# Design review: a helical minibinder against a Geobacter sensor histidine kinase

The binder covered a long, mostly helical surface of a Geobacter sensor histidine kinase, with a band of hydrophobic side chains through the middle and charged residues at either end. All structures here were generated computationally, and every effect on binding was predicted from them rather than measured.

Target sequence: MTTTDPEEARLTAERDAAVADLAAFSSAISHDLRGPLRTISVAVQILASEHAAGFDDEARTLLSIVENNAGRMGGLIDDIVAFSRVSRQRLQKLRIDMNEMAEAVIAGITSPTEGRRVSFAVDPLPPAAGDPELVRQLLAQLISNAVKFTRPRDEAVIQVGVHGDGTYFVRDNGVGFDMAHTGQLFGLFHRLHHKDEFEGNGVGLALVKRIAEKHGGRVWAEGVPGEGATFYFTL

Starting design: MSEEEAAEAEHREHLRRLEEFRQEHLAKAGDDPEVRRDINAILAQFTKYADAYFDFQKQLLAVRRARRRRERRRRRR

The two are predicted to dock like this:
Amino acid sequence: MTTTDPEEARLTAERDAAVADLAAFSSAISHDLRGPLRTISVAVQILASEHAAGFDDEARTLLSIVENNAGRMGGLIDDIVAFSRVSRQRLQKLRIDMNEMAEAVIAGITSPTEGRRVSFAVDPLPPAAGDPELVRQLLAQLISNAVKFTRPRDEAVIQVGVHGDGTYFVRDNGVGFDMAHTGQLFGLFHRLHHKDEFEGNGVGLALVKRIAEKHGGRVWAEGVPGEGATFYFTL
Amino acid sequence: MSEEEAAEAEHREHLRRLEEFRQEHLAKAGDDPEVRRDINAILAQFTKYADAYFDFQKQLLAVRRARRRRERRRRRR
């Protein structure tokens, strides 16, 4: 137990305040932008459902452009809010029953699996030390991605497990990916990556990476196009 | 200034302001790697938003250009 030098304590408090101020500002701006975008999305939905029969091809193209971009921008606003929340949270590391948590996350995903054959297998998992809410978000993102990327399969197979070294993983038999694109999967900053429209997955994998890093762990992935992917994490 | 040039200028200004905000908060953070990562992660999302808005503007401008080309062809007929 080390007592903190008063000067060091003050500098640490100033640094924490800088993040908290930025995160609070970001969250407030994002909240203010959600309303107008939601209103635009509703109007577009009404036009598409009730009036589109009379539209020519140009009008349908414009409607699609607005709908897609309102959705994309709304997702990016949600991403800002999610990162702001993670950045403001002080970790409360508790003992987590990882089996119980994985099962609870899987139970909450039933809606996206309606009409599909999706098999979940949860291996025995050791407990983890971590912030329960953040680790739940990490699992939810990885499992939700597995459900999404297995959509083309007649039967999706998703496994949550652990290797002998204590590394957890989520494995799927979905579309997979080219390993040359691993860095793009977890994209952190715009200026560090090509301007590529990645398949509308929002903040999911970048948030997973940030959560793992806040716990002192890491995340990575292995995949083969057409065969599936495995996402690994430590806490 | 053309609509295209105006959109490009607006996008450059958004990126410039975001970089200014990033540097301001990094200066407050000093050399703490966790705090710097959090600041950069938040600002990266705003940058993605600015880029998405610019992309949206470009898509709308492309539709306007296609309309003007069709109108010219009809008048020449």
């Amino acid at each position: 137990m080390t007592t903190t030098d008063p000067e060091e304590a003050r500098l640490t408090a100033e640094r924490d305040a800088a993040v908290a101020d930025l995160a609070a500002f970001s969250s407030a701006i994002s909240h203010d932008l959600r309303g107008p975008l939601r209103t635009i999305s509703v109007a577009v939905q009404i036009l598409a459902s009730e009036h589109a029969a009379g539209f020519d091809d140009e009008a349908r193209t414009l409607l699609s452009i607005v709908e897609n971009n309102a959705g994309r921008m709304g997702g990016l606003i949600d991403d800002i809010v999610a990162f702001s929340r993670v950045s403001r949270q002080r970790l409360q590391k508790l003992r987590i029953d990882m089996n119980e948590m994985a099962e609870a996350v899987i139970a909450g995903i039933t809606s996206p699996t309606e009409g599909r054959r999706v098999s979940f297998a949860v291996d025995p998992l050791p407990p983890a030390a971590g912030d329960p809410e953040l680790v739940r978000q990490l699992l939810a993102q990885l499992i939700s991605n597995a459900v999404k990327f297995t959509r083309p399969r007649d039967e999706a197979v998703i496994q949550v497990g652990v290797h002998g070294d204590g590394t957890y993983f989520v494995r799927d038999n979905g579309v997979g990916f080219d390993m040359a694109h691993t860095g793009q999967l977890f994209g952190l900053f715009h200026r560090l990556h090509h301007k590529d429209e990645f398949e509308g997955n929002g903040v999911g994998l970048a948030l997973v990476k940030r959560i793992a890093e806040k716990h002192g762990g890491r995340v990575w992935a292995e995949g083969v196009p057409g065969e599936g992917a495995t996402f690994y994490f430590t806490l | 200034m053309s609509e295209e040039e105006a959109a490009e200028a607006e996008h450059r200004e958004h990126l410039r302001r975001l970089e200014e905000f990033r540097q301001e908060h990094l200066a407050k953070a000093g050399d703490d790697p966790e705090v710097r990562r959090d600041i950069n992660a938040i600002l990266a999302q705003f940058t993605k938003y600015a880029d998405a808005y610019f992309d949206f503007q470009k898509q709308l401008l492309a539709v306007r250009r296609a309309r003007r080309r069709r109108e010219r062809r009809r008048r020449r007929r």

The 77-residue binder made most of its contacts through its second helix, which ran from target Arg15 and Arg210, past Phe83 and Met73, to Glu58. Each trial mutated the best design so far, called the incumbent, and was compared with it. All mutations were in the binder.

## Trial 1: Ala41→Ile and Gln45→Met

Ala41 and Gln45, a turn apart on the second helix, both touched target Phe83, and Gln45 also met Ile80. With Ala41→Ile and Gln45→Met, predicted affinity rose, and this design became the incumbent. The old contacts remained, while Ile41 added target Leu188 and Met45 added Val203. More nonpolar surface probably suited this hydrophobic patch, even though salt bridges to target Arg210 and Lys214 were lost elsewhere.

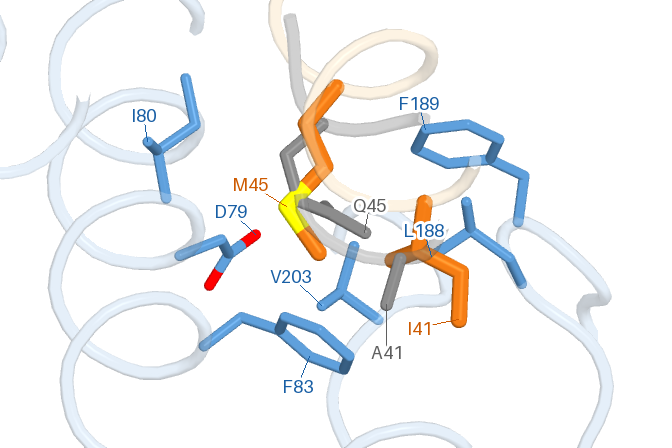
Ala41→Ile and Gln45→Met, with old side chains in gray, new ones in orange, and target residues including Ile80, Phe83, Leu188 and Val203 in blue. Each close-up shows one of several predicted models, with close polar atoms joined by dashes; the description keeps to bonds found in a majority of the models.

## Trial 2: Ile39→Met and Met45→Arg

Ile39→Met changed a contact with target Leu22, and Met45→Arg replaced the side chain lying against Ile80, Phe83 and Val203. The pair ranked lower. Met39 still met Leu22, whereas Arg45 formed a salt bridge with target Asp79 and left Phe83. The ion pair may not have repaid the cost of bringing charge into a nonpolar patch, though neither mutation was tested alone.

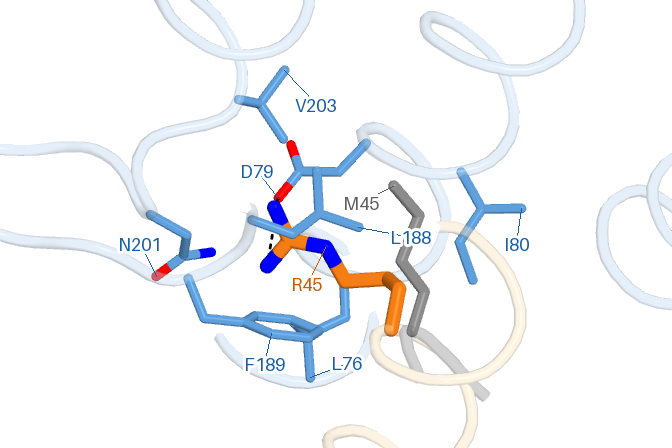
Met45→Arg beside target Asp79, Ile80 and Val203.

## Trial 3: Gln59→Glu

Binder Gln59 rested on target Ile65 and hydrogen-bonded to Asn69. Gln59→Glu left predicted affinity about level, so the incumbent stayed. Glutamate kept both interactions, plausibly because it has nearly the same shape and can also accept a hydrogen bond.

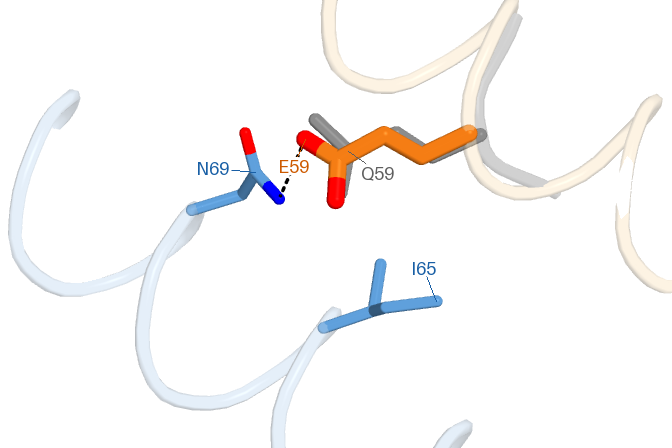
Gln59→Glu with target Ile65 and Asn69.

## Trial 4: Ala6→Ile and Tyr49→Phe

Ala6→Ile altered a first-helix position with no persistent target contact, while Tyr49→Phe removed the hydroxyl from a ring set among target Leu33, Met73, Leu76 and Ile77. The ranking hardly moved, and neither was kept. Ile6 found no lasting partner, and Phe49 retained the same neighbors, suggesting that the hydroxyl contributed little.

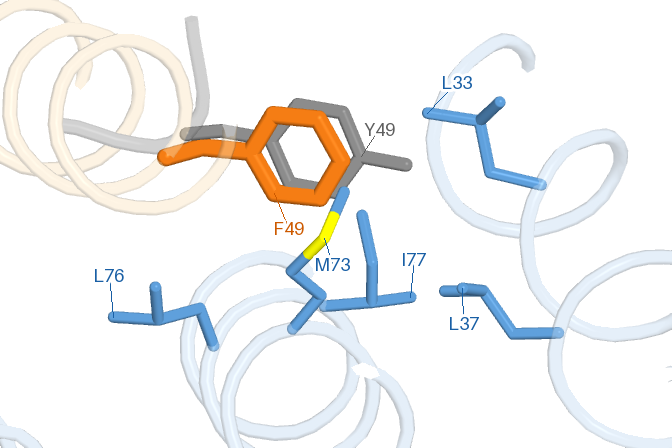
Tyr49→Phe among target Leu33, Leu37, Met73, Leu76 and Ile77.

## Trial 5: Ile41→Ala and Tyr49→Phe

Tyr49→Phe was repeated in the same hydrophobic pocket, now with Ile41→Ala, which shortened a side chain touching target Phe83 and Leu188. The prediction was essentially unchanged, as was the incumbent. Phe49 kept the pocket contacts, and Ala41 held Phe83 but lost Leu188. This hinted that Met45 had supplied more of the first trial's gain than Ile41.

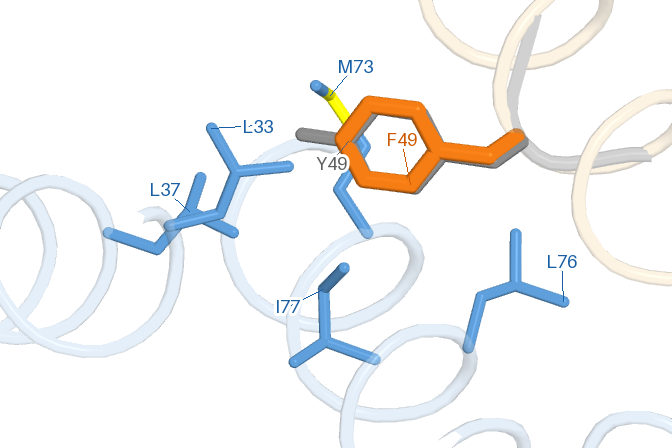
Tyr49→Phe shown against target Leu33, Met73, Leu76 and Ile77.

## Trial 6: Val35→Pro and Phe56→His

Val35, near the start of the second helix, touched target Arg15 and Val19, and Phe56 lay across target Ile65, Val66 and Asn69. Together, Val35→Pro and Phe56→His came out far behind in the prediction. Pro35 kept valine's partners, while His56 hydrogen-bonded to Asn69 but lost Ile65 and Val66. Reduced hydrophobic packing was a likely cost, and proline may also have disturbed the helix.

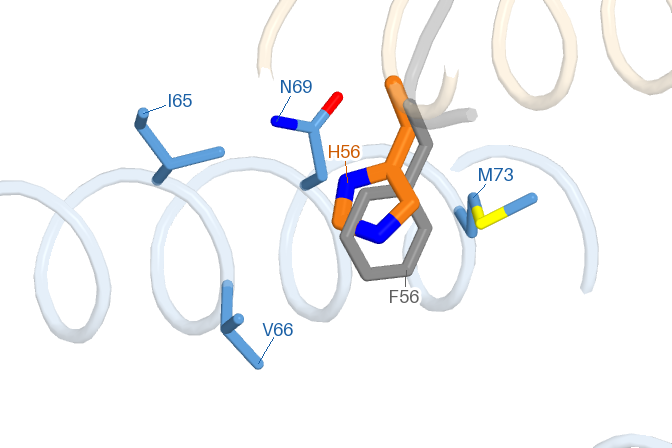
Phe56→His near target Ile65, Val66 and Asn69.

## Trial 7: Lys48→Trp and Phe56→Tyr

Lys48→Trp replaced a residue touching target Leu76 and Phe189, and Phe56→Tyr added a hydroxyl to the ring over Ile65, Val66 and Asn69. Predicted affinity fell. Trp48 shifted to target Arg191, Gly202 and Val203, while Tyr56 kept its neighbors. Either the bulky indole or the new polar group could have been responsible.

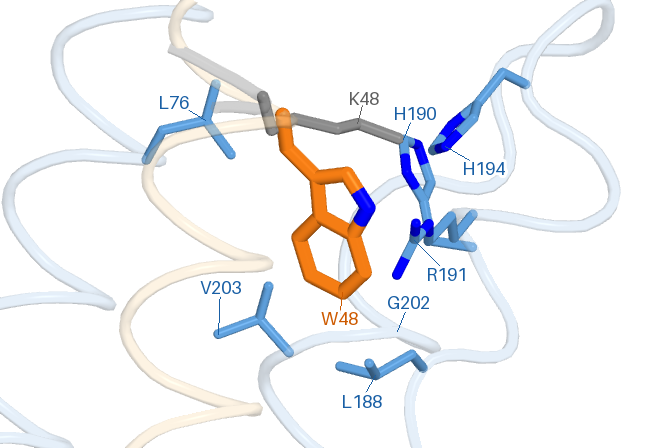
Lys48→Trp with target Leu76, Arg191, Gly202 and Val203.

## Trial 8: Phe56→His

Phe56→His was next made alone, at the contact with target Ile65, Val66 and Asn69. It was predicted to weaken binding. His56 touched Val66 and hydrogen-bonded to Asn69 but lost Ile65, so the smaller, more polar ring probably covered this patch less well. The drop was milder than in trial 6, implying that Pro35 had added a cost there.

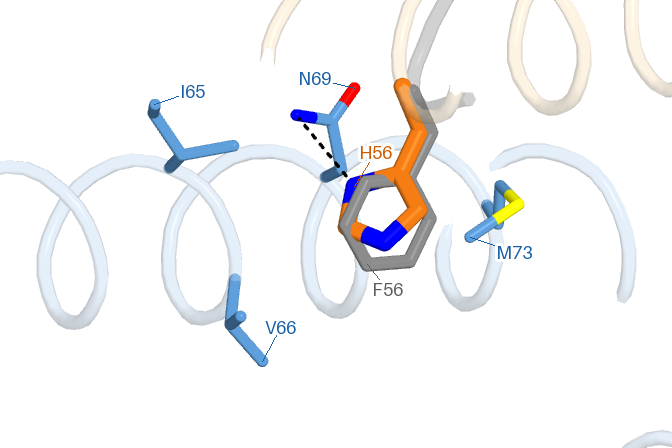
Phe56→His alongside target Ile65, Val66, Asn69 and Met73.

## Trial 9: Tyr49→Arg

Tyr49→Arg exchanged the ring seated among target Leu33, Met73, Leu76 and Ile77 for a flexible, charged side chain. Predicted affinity was much lower. Arg49 only grazed Leu33, Met73 and Leu76, and no longer reached Ile77. The likely cause was the loss of aromatic packing in a pocket that offered no partner for a charge.

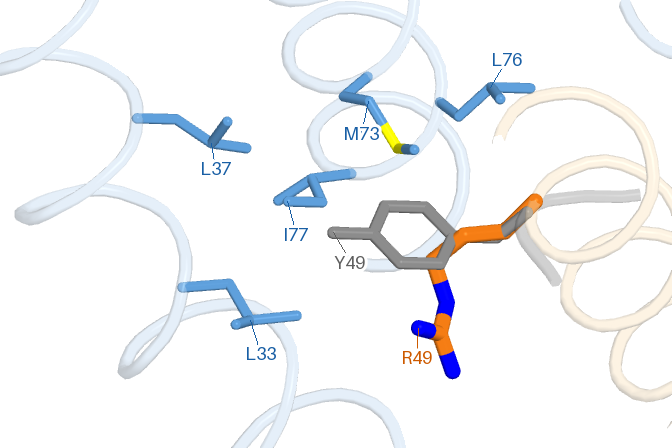
Tyr49→Arg amid target Leu33, Leu37, Met73, Leu76 and Ile77.

## Trial 10: Val35→Trp and Arg67→Lys

Val35→Trp enlarged the residue on target Arg15 and Val19, while Arg67→Lys changed a salt-bridge partner of target Glu58 at the opposite end. The design ranked below the incumbent. Trp35 lay on target Ala18, Val19 and Leu22, binder Leu43 lost its contact with Leu22, and Lys67 scarcely reached Glu58. Crowding, the lost salt bridge or both may have mattered.

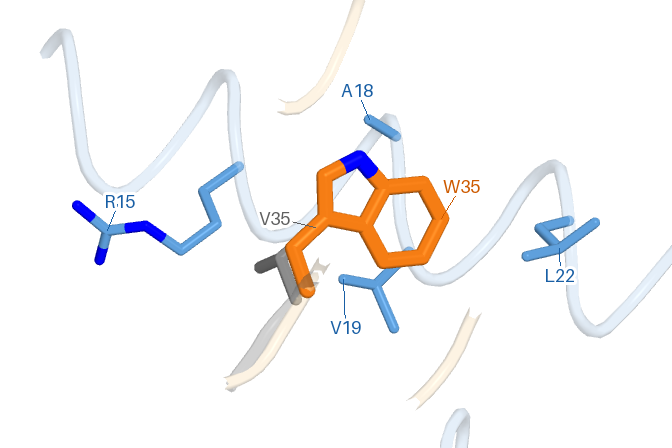
Val35→Trp beside target Arg15, Ala18, Val19 and Leu22.

## Trial 11: Val35→Leu and Lys48→Arg

Val35→Leu modified the contact with target Arg15 and Val19, and Lys48→Arg kept a positive charge next to target Leu76 and Phe189. The pair came out about even in the prediction and was not adopted. Leu35 touched Ala18 and Val19 of the target, and Arg48 retained only Leu76. These conservative mutations seemed to rearrange contacts without a net benefit.

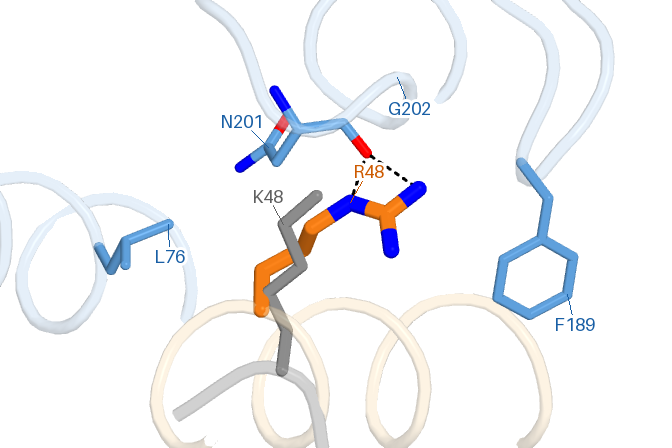
Lys48→Arg near target Leu76 and Phe189.

## Trial 12: Lys48→Gln

Lys48→Gln removed the charge from the side chain against target Leu76 and Phe189. It came out ahead in the prediction and was carried forward. Gln48 touched target Leu76 and Val203, while binder Asp38 regained its salt bridge to target Lys214 and binder Ile41 reached Arg210. A compact, neutral side chain may have been easier to accommodate at this largely nonpolar edge.

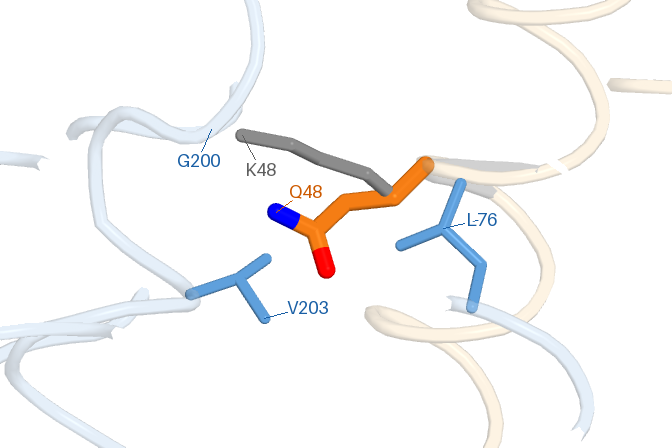
Lys48→Gln with target Leu76, Gly200 and Val203, the old binder laid onto the new pose.

## Trial 13: Asn40→Val and Ile41→Phe

Asn40 touched target Leu188, and Ile41 now sat against target Phe83, Leu207 and Arg210. With Asn40→Val and Ile41→Phe, predicted affinity fell sharply. Val40 made no consistent contact, and Phe41 met target Phe83 and Ala206 but lost Leu207 and Arg210. Binder Asp38 also lost its bridge to Lys214. The ring may have been too large for the site, although its effect was not separated from that of Val40.

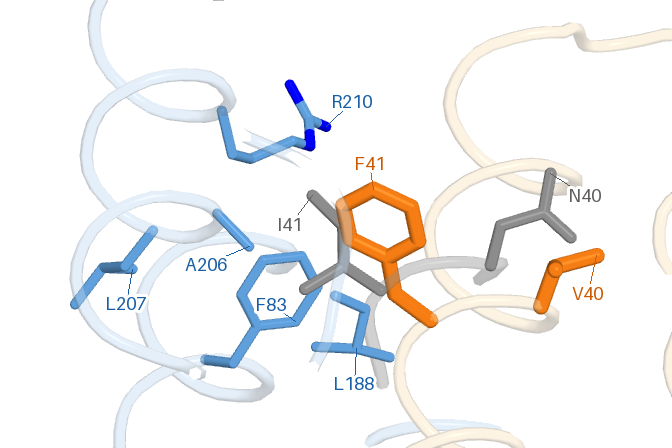
Asn40→Val and Ile41→Phe with target Phe83, Leu188, Ala206, Leu207 and Arg210.

## Trial 14: Leu15→Gln

Leu15→Gln put a polar residue at a first-helix position that had no stable contact with the target. It made no appreciable difference to the ranking and was dropped. Gln15 did not engage the target either, which probably explained the result.

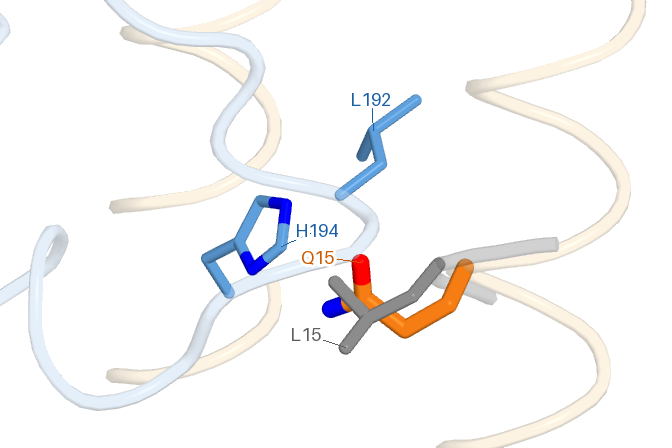
Leu15→Gln with target Leu192 and His194.

## Trial 15: Ile42→Asn and Ala52→Leu

Ile42→Asn replaced a hydrophobic residue between target Leu22 and Phe83, and Ala52→Leu enlarged one facing target Arg72. The design ranked far lower. Asn42 kept those neighbors and hydrogen-bonded to target Ser26, and Leu52 added Met73, but binder Phe46 lost target Ile80. Burying a polar amide may have cost more than its hydrogen bond returned, though Leu52 could have contributed.

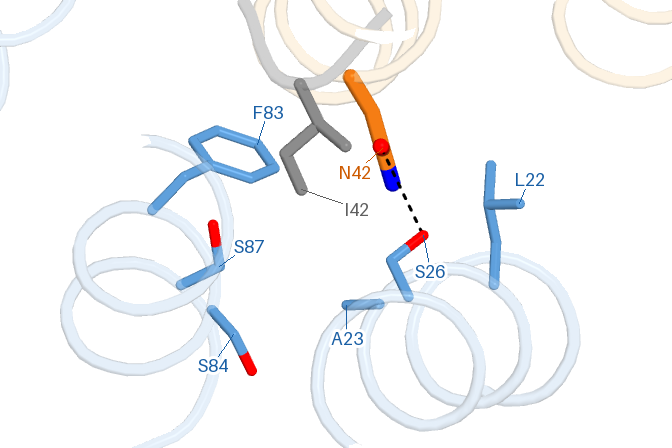
Ile42→Asn among target Leu22, Ser26, Phe83 and Ser84.

## Trial 16: Phe21→His and Arg37→Ala

Phe21, on the first helix, touched target Leu22 and Phe25. Arg37 formed a salt bridge with target Glu213 but also lay against the like-charged Arg210. Phe21→His with Arg37→Ala was predicted to strengthen binding, and both entered the incumbent. His21 kept Phe25, Ala37 still touched Arg210, and binder His25 gained a hydrogen bond to target Asp21 and contact with Phe25. Relief of repulsion and better seating of the first helix were both plausible reasons.

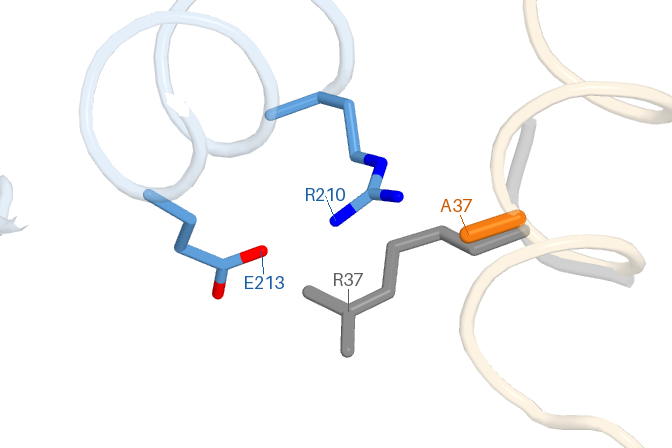
Arg37→Ala beside target Arg210 and Glu213.

## Trial 17: Glu34→Asp and Val35→Thr

Glu34→Asp shortened a residue holding target Arg210 by a salt bridge and a backbone hydrogen bond, while Val35→Thr added polarity beside target Arg15 and Val19. Predicted affinity held roughly steady, and the incumbent remained. Asp34 preserved both interactions, and Thr35 kept only Val19. Similar charge and shape apparently sufficed.

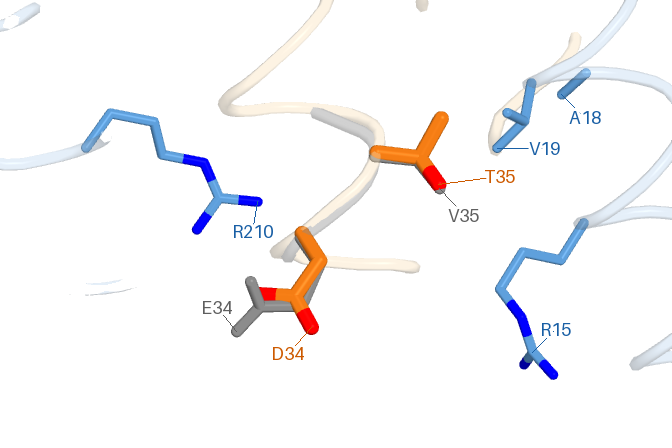
Glu34→Asp and Val35→Thr with target Arg15, Ala18, Val19 and Arg210.

## Trial 18: Tyr49→Arg and Ala52→Arg

Tyr49→Arg removed the ring from among target Leu33, Leu37, Met73, Leu76 and Ile77, and Ala52→Arg changed the residue facing target Arg72. This combination came out behind in the prediction. Arg49 lost Leu37 and Met73. Arg52 reached Met73 and Leu76 but brought its charge close to Arg72, whose salt bridge with binder Asp55 disappeared. Poorer pocket filling and repulsion were likely costs. The drop was smaller than in trial 9, but the incumbents differed, so Arg52 could not be credited with a rescue.

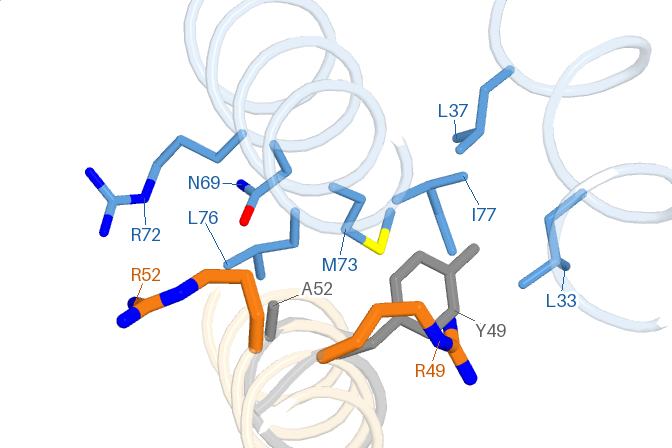
Tyr49→Arg and Ala52→Arg with target Leu33, Leu37, Arg72, Met73, Leu76 and Ile77.

## The final design

The best design came from trial 16 and carried Phe21→His, Arg37→Ala, Ala41→Ile, Gln45→Met and Lys48→Gln. It ranked far higher than the starting design, and its interface was predicted with confidence.

Final sequence: MSEEEAAEAEHREHLRRLEEHRQEHLAKAGDDPEVRADINIILAMFTQYADAYFDFQKQLLAVRRARRRRERRRRRR

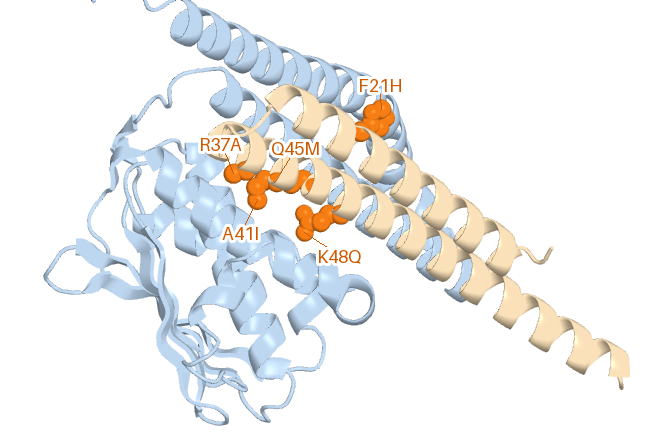
The final complex, with the target in pale blue, the binder in pale orange and the side chains that differ from the start as orange spheres.

## What the predictions favored

The predictions favored a continuous nonpolar face on the binder's second helix. Ile41, Ile42 and Met45 gathered around target Phe83, and binder Phe46, which was never varied, covered target Phe25, Ile29 and Ile80. Single mutations gave the firmest evidence at binder positions 49 and 56. The pocket around target Leu33, Met73 and Ile77 suited tyrosine or phenylalanine at 49, and the patch at target Ile65 and Val66 preferred phenylalanine to histidine at 56.

Around that core, neutral glutamine was favored at binder position 48, as was the combination of histidine at 21 and alanine at 37. Position 35 tolerated modest side chains such as valine, leucine and threonine. Complementary charges lined the modelled interface, with binder Glu34 and Asp38 at target Arg210, binder Asp55 at target Arg72, and binder Arg67 and Arg70 at target Glu58.

The clearest thing to avoid was charge or added polarity within the hydrophobic band, where even designs with a new salt bridge or hydrogen bond ranked lower. With less certainty, because they came in pairs, the predictions argued against proline or tryptophan at binder position 35, phenylalanine at 41, asparagine at 42, arginine at 45 and tryptophan at 48, and against positive charge beside target Arg72 or Arg210.